Substitutions in a nanobody against a DUF6624 protein

The target is a DUF6624 domain-containing protein from Gammaproteobacteria.

Target sequence: MHQRNASRLKEIIRAHCWPGISLVGEEASKAAWLVAQHSVSEAGFMAECVHLLEEAVAKDDAEGWHLAFLQDRVRTLAGEPQYYGTQFDVDENGWPTPFPIKDPASVNERRAQLGLDSLEERLGQMTEQERKRRANSQHAS

Starting nanobody, numbered sequentially: QVQLQESGGGLVQAGGSLRLSCAASGNFFIYFDTGWYRQAPGKEREFVAAISSDGITGYADSVKGRFTISRDNAKNTVYLQMNSLKPEDTAVYYCASNMGRYWGQGTQVTVSS

In silico complex, binder last:
């Protein structure tokens, strides 16, 4: 079994393949995805990663949610509405708020295609975690 | 609003170690991926390491095996343990969160031979 280091991502992309689970193993594939996610100043590179990751996901050789996150990041950094609602900021009161979503009425159908739970479930989880954090804050009076 | 503050930089001899901290305001940090970046004089800022909200890590090839990123969600802090430091690691180190929307001001790391 051959395992590729996530830090070699550009070499693998130059060979026109995603470092999928079959090539590098699950742990290394997750690391490669995270490196791509943080290549925020290299829009062309990230877009190429999205393309290759689409192919790997279609072959069940990468996680669908990795594609959702990376694609949404590329779109959000470009100032465009995201497809899957995976990228969030905080509002002025500190609550999680998704960046704009393309065709939001159908977002959960798109999310399900990549194996994500519903947007409402995800937002509910984030909101509940923040509510618990505030309730435990010792600075509240 | 998320505010980030790096600390732990300094002067160290080659082969030495430093631990950097990125302390965040308490409002949203646990949901964001956090990355470390560095910029040496006359060079572009480069990726060093990242950690996702659920603990997945990734490293630049130049630091893999020497640097370890970790997080402590109770303290809203991300750490970069830097071992086996080389003069080439000399740079200002920045932490950034949420796709580079939030950046710290940087901490200087200088590695002398």
């Amino acid at each position: 079994m051959h395992q590729r280091n996530a830090s070699r991502l550009k070499e693998i992309i130059r060979a026109h393949c995603w470092p999928g689970i079959s090539l590098v193993g699950e742990e290394a594939s997750k690391a490669a995805w995270l490196v791509a996610q943080h290549s925020v100043s290299e829009a062309g590179f990230m877009a190429e990663c999205v393309h290759l990751l689409e192919e790997a996901v279609a072959k069940d050789d990468a996680e669908g949610w990795h594609l959702a996150f990376l694609q949404d990041r590329v779109r959000t950094l470009a100032g465009e509405p995201q497809y899957y609602g995976t990228q969030f900021d905080v509002d002025e009161n500190g609550w999680p708020t998704p960046f704009p979503i393309k065709d939001p009425a159908s977002v959960n159908e798109r999310r399900a295609q990549l194996g994500l739970d519903s947007l409402e479930e995800r937002l509910g989880q984030m909101t509940e975690q923040e509510r618990k954090r505030r309730a435990n804050s010792q600075h509240a009076s | 609003q998320v505010q980030l503050q790096e600390s732990g930089g300094g002067l160290v001899q080659a082969g030495g170690s430093l631990r950097l901290s990125c302390a965040a305001s308490g409002n949203f940090f646990i949901y964001f991926d956090t990355g470390w970046y560095r910029q040496a004089p006359g060079k572009e800022r480069e990726f060093v390491a990242a950690i996702s909200s659920d603990g997945i890590t990734g490293y630049a090839d130049s630091v893999k095996g020497r640097f370890t990123i970790s997080r402590d969600n109770a303290k809203n802090t991300v750490y970069l343990q830097m071992n086996s430091l080389k003069p080439e690691d000399t740079a200002v180190y920045y932490c950034a969160s949420n796709m580079g929307r939030y950046w710290g001001q940087g901490t200087q790391v200088t590695v002398s031979s």

All structures and effects on binding here are computed, not measured.

Problem: The starting design is the first incumbent, the best design so far. What does D33Q in its CDR1 do?

Solution: It is predicted to impair binding severely. D33 rests against target H38 and forms a salt bridge with R73, whereas the neutral glutamine variant cannot be placed reliably. The charge probably helps anchor this pose.

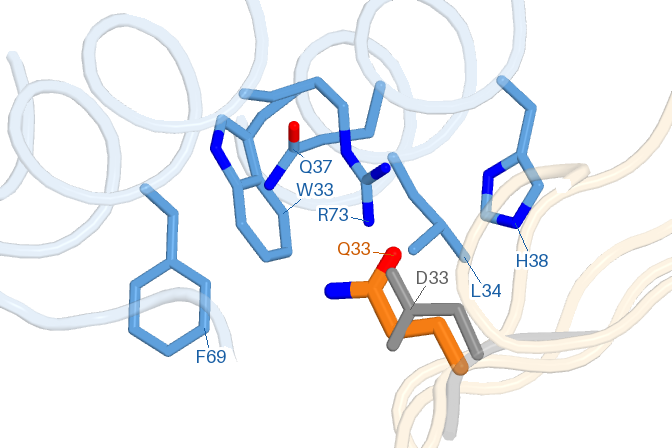
D33Q near target H38 and R73, with the old side chain gray, the new orange and target residues blue. Throughout, dashed lines are the polar contacts of just the one model drawn; the discussion ignores those that don't recur across predictions.

Problem: How does M99N in CDR3 fare?

Solution: It scores below the incumbent. Methionine lies against target R73, T76, L77, Q87 and F99. Asparagine hydrogen-bonds to R73 and T76 but loses Q87 and F99, suggesting that polar bonds cannot replace the longer chain's packing.

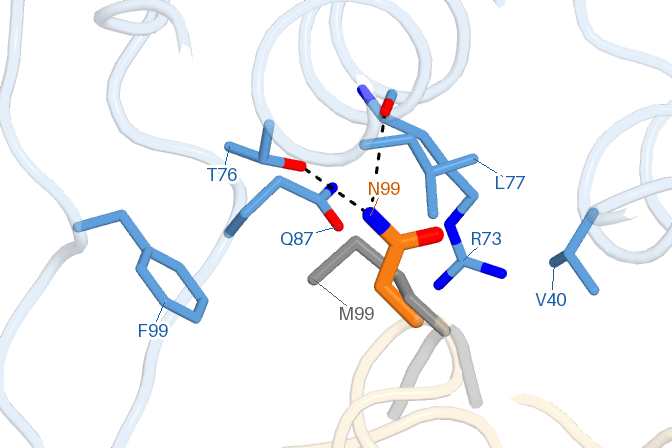
M99N among target R73, T76, Q87 and F99.

Problem: Does Y59S in CDR2 matter?

Solution: Predicted binding is essentially unchanged, and the incumbent stays. Tyrosine only grazes target V35, and serine N5, so little seems at stake.

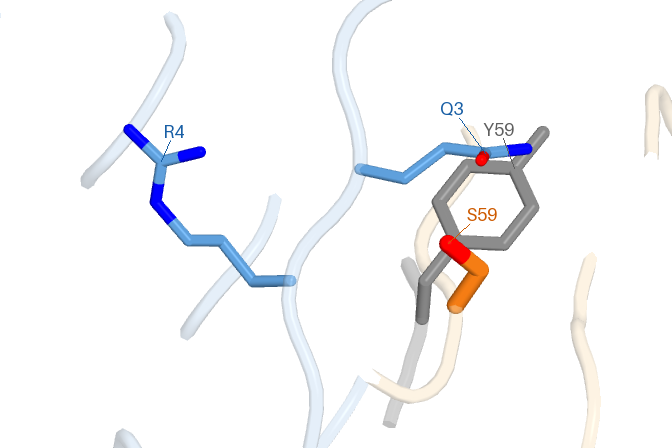
Y59S near target Q3 and R4.

Problem: What follows from F28V, F32Y and T34N together in CDR1?

Solution: The modelled interface deteriorates. F28 packs against target V90, P96 and M126, while valine merely brushes V90. Binder Y32 gains target F88 and a hydrogen bond to the D89 backbone, and binder position 34 stays peripheral. Lost hydrophobic packing is a plausible cause, though not isolated.

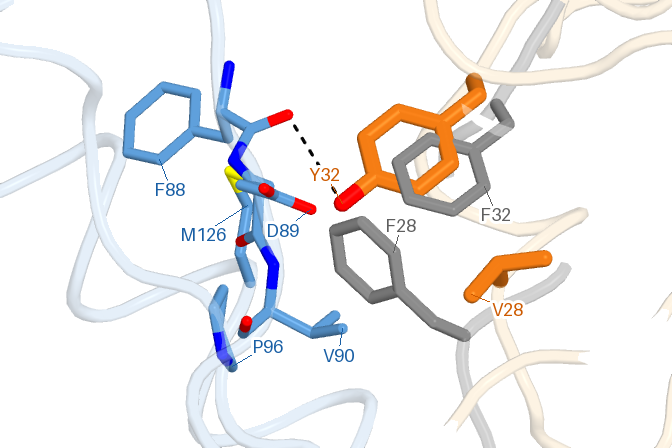
F28V and F32Y beside target F88, D89 and V90.

Problem: And F28I alone?

Solution: This variant scores below the incumbent. Isoleucine is hydrophobic but scarcely reaches target V90 and loses P96 and M126. The patch apparently needs the ring's reach.

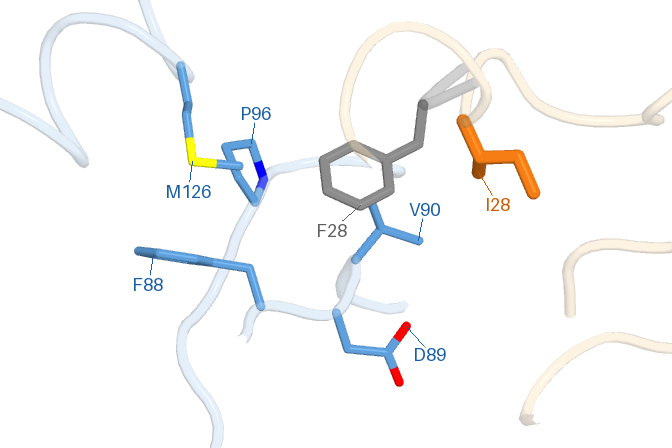
F28I facing target V90, P96 and M126.

Problem: What if Y31F in CDR1 joins A50S and S52L in CDR2?

Solution: The combination is predicted to impair binding. F31 keeps tyrosine's packing but loses its hydrogen bond to the target's E130 backbone. L52 gains target W33 and L34. S50 leaves L34 and hydrogen-bonds to target H38, while binder Y37 loses its bond to that side chain. No single substitution can be blamed.

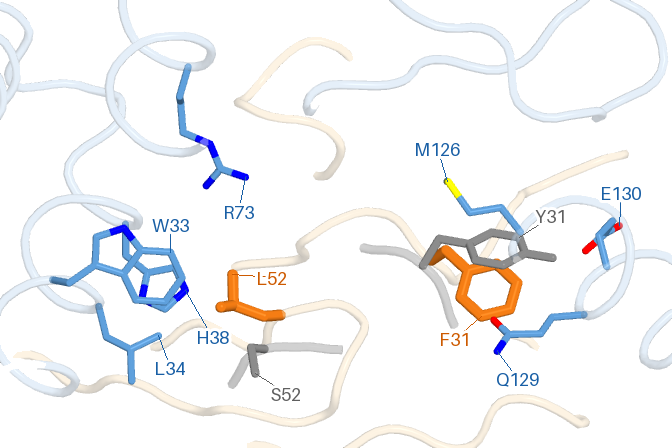
Y31F and S52L with target W33, L34 and E130.

Problem: How does CDR3 respond to N98H?

Solution: The modelled interface deteriorates. N98 hydrogen-bonds to target D89 and the F88 backbone; histidine finds no lasting partner. The pose shifts and binder Y102 also loses D89, suggesting that asparagine supports a polar network.

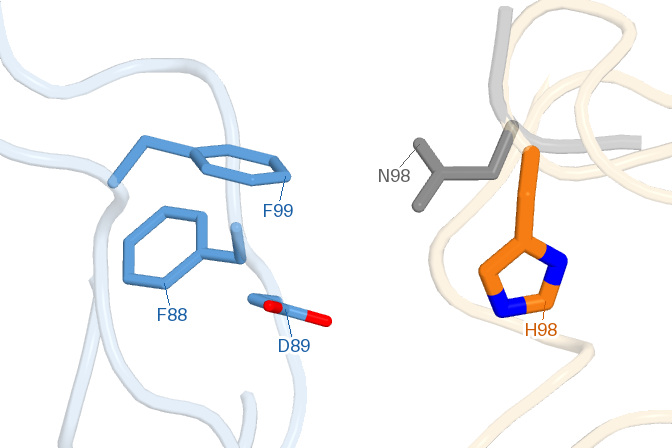
N98H beside target F88 and D89.

Problem: What do F28I, Y31S and D33E do to CDR1?

Solution: Together they score below the incumbent. E33 preserves the salt bridge to target R73, but I28 and S31 give up the aromatic packing around target M126, and the pose moves. Keeping the charge seems insufficient.

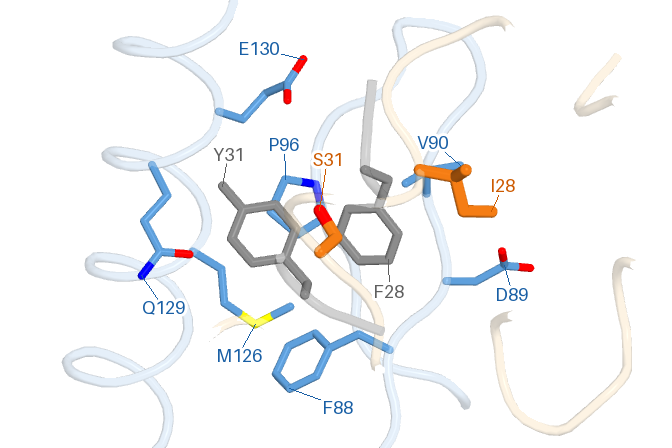
F28I and Y31S near target P96 and M126.

Problem: What about a bulky ring in CDR3, with M99W?

Solution: It is predicted to impair binding. Tryptophan keeps target R73 and Q87, hydrogen-bonding to the latter, but loses T76, L77 and F99. Flexible methionine probably follows this surface better.

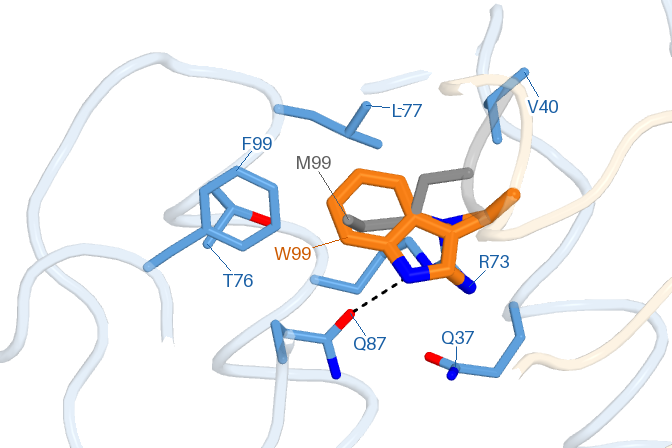
M99W among target R73, L77 and Q87.

Problem: How do F28R, S52V and M99Y, one per CDR, fare?

Solution: The modelled interface deteriorates, and the pose shifts. R28 leaves the hydrophobic patch for target R133, where like charges may repel. V52 hardly meets the target, and Y99 gains target F88 but loses T76, L77 and F99. Their separate effects remain unknown.

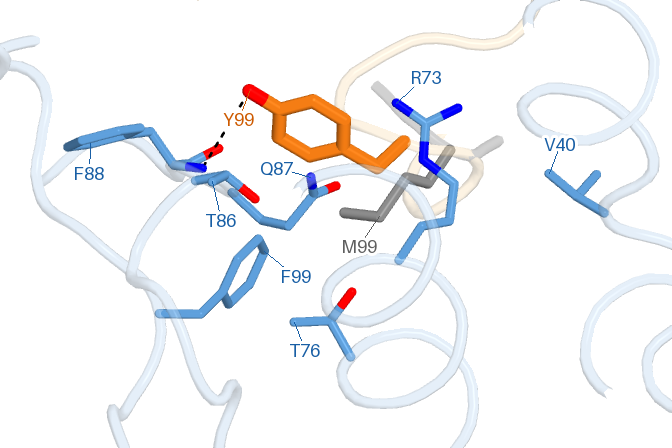
M99Y with target R73, Q87 and F88.

Problem: What about G35S, A50I and Y102H, also one per CDR?

Solution: The variant scores far below the incumbent, with no dependable pose. Originally, G35 and A50 sit by target H38, and Y102 hydrogen-bonds to target D89. Crowding near H38 is conceivable, but there are no new contacts to confirm it.

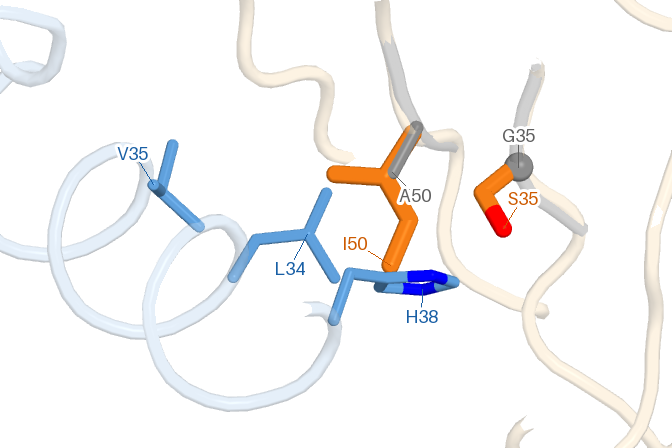
A50I and G35S, laid onto the earlier pose, near target L34, V35 and H38.

Problem: What happens when Y102F removes a hydroxyl from CDR3?

Solution: The substitution is predicted to impair binding. The hydrogen bond to target D89 disappears, as does binder N98's, and phenylalanine only skims target V90. The hydroxyl appears to steady this polar cluster.

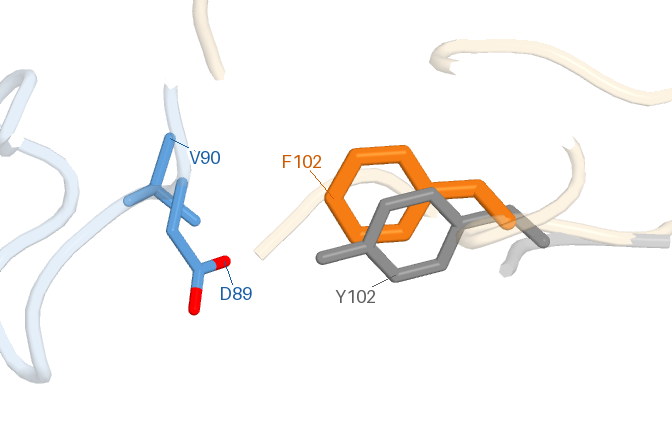
Y102F beside target D89 and V90.

Problem: And when Y31F alone removes one from CDR1?

Solution: It is predicted to improve binding, and the variant becomes the incumbent. The ring gives up target E130, keeps M126 and Q129, and gains F88, which binder F32 now also meets. This largely nonpolar surface may prefer a plain ring. The earlier setback involving Y31F thus seems to depend on its CDR2 companions.

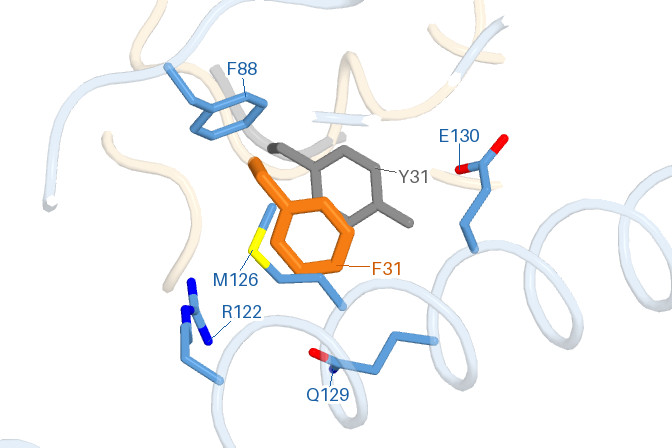
Y31F among target F88, M126, Q129 and E130.

Problem: With F31 in place, what do G26Q and N27G in CDR1 and R101Q in CDR3 bring?

Solution: The modelled interface improves, and all three are carried forward. In a shifted pose, Q26 packs against target V90 and E130, where glycine had no stable contact. G27 replaces asparagine's packing on E130 with a backbone hydrogen bond. Q101 trades arginine's salt bridge with target D89 for a hydrogen bond to the T76 backbone and contact with L77. Credit belongs to the set.

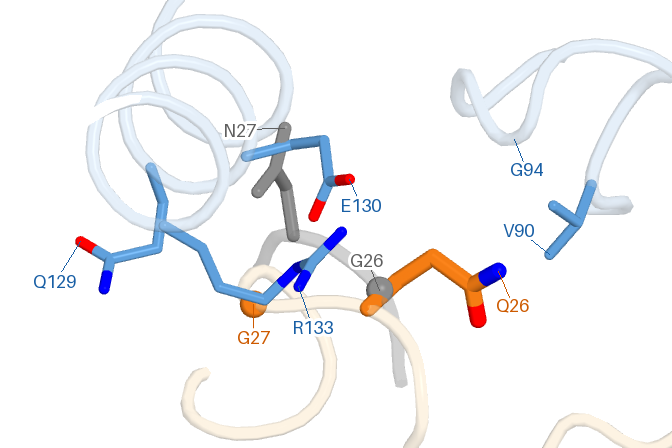
G26Q and N27G near target V90, E130 and R133, with the old binder laid onto the new pose.

Problem: How does this incumbent take I30A and F31V in CDR1 with S97D in CDR3?

Solution: The modelled interface deteriorates sharply. As the pose moves, A30 exchanges target Q129 for E130, and V31 leaves Q129 for the patch around V90 and P96. D97 loses serine's backbone hydrogen bond to target R73 and finds no steady replacement. An unpaired charge may be costly, though it is not tested alone.

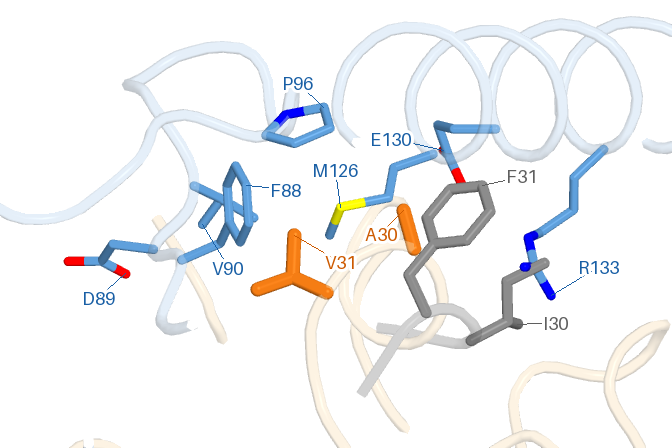
I30A and F31V near target V90, M126 and E130, with the old binder overlaid on the new pose.

Problem: What does a larger CDR1 ring, F28W, do?

Solution: It scores below the incumbent. Tryptophan retains target V90, W95, P96, M126 and E130 and adds G94, so its own contacts do not explain the result. The cost may lie elsewhere, as binder Q26 loses target E130 and binder M99 loses packing against target F88.

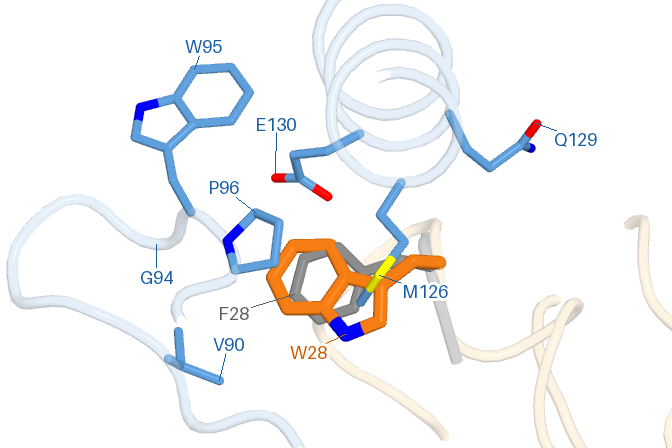
F28W against target G94, W95, P96 and M126.

Problem: What if G27N restores the original asparagine in CDR1?

Solution: It is predicted to impair binding greatly. The backbone hydrogen bond to target E130 gives way to packing against Q129 and R133. The pose shifts, and binder Q3 and Q26 both lose target V90. Glycine probably permits a backbone shape that this remodelled loop needs.

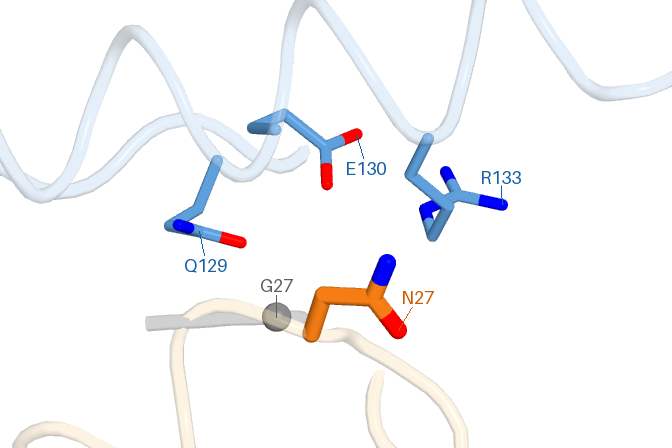
G27N beside target Q129, E130 and R133.

The best design overall carries G26Q, N27G, Y31F and R101Q. It scores far above the start, and its interface is predicted with confidence.

Final sequence: QVQLQESGGGLVQAGGSLRLSCAASQGFFIFFDTGWYRQAPGKEREFVAAISSDGITGYADSVKGRFTISRDNAKNTVYLQMNSLKPEDTAVYYCASNMGQYWGQGTQVTVSS

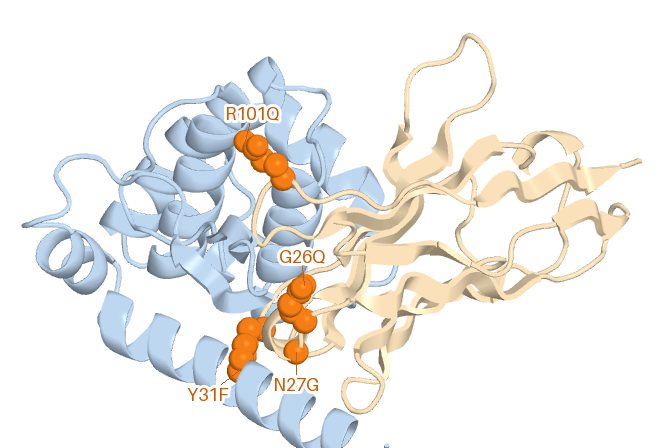
The final complex, with the target pale blue, the binder pale orange and the substituted side chains as orange spheres.

The predictions favor phenylalanines at binder positions 28 and 31, which join F32 over the target surface formed by F88, V90, P96 and M126. They also favor glycine at 27, in the company of Q26 and Q101. In CDR3 they prefer asparagine at 98, flexible methionine at 99 and tyrosine at 102, hydrogen-bonded to target D89. Binder Y37, F47 and A50 hold target H38. Aspartate remains the choice at binder position 33, although in the final pose it lies against target W33 and L34 instead of pairing with R73.

The predictions discourage aliphatic or larger rings' worth of change at binder position 28, where both isoleucine and tryptophan fall short of phenylalanine. They likewise discourage glutamine at 33, histidine at 98, short polar or bulky aromatic residues at 99, removing the hydroxyl at 102, and returning asparagine to 27 in the remodelled loop.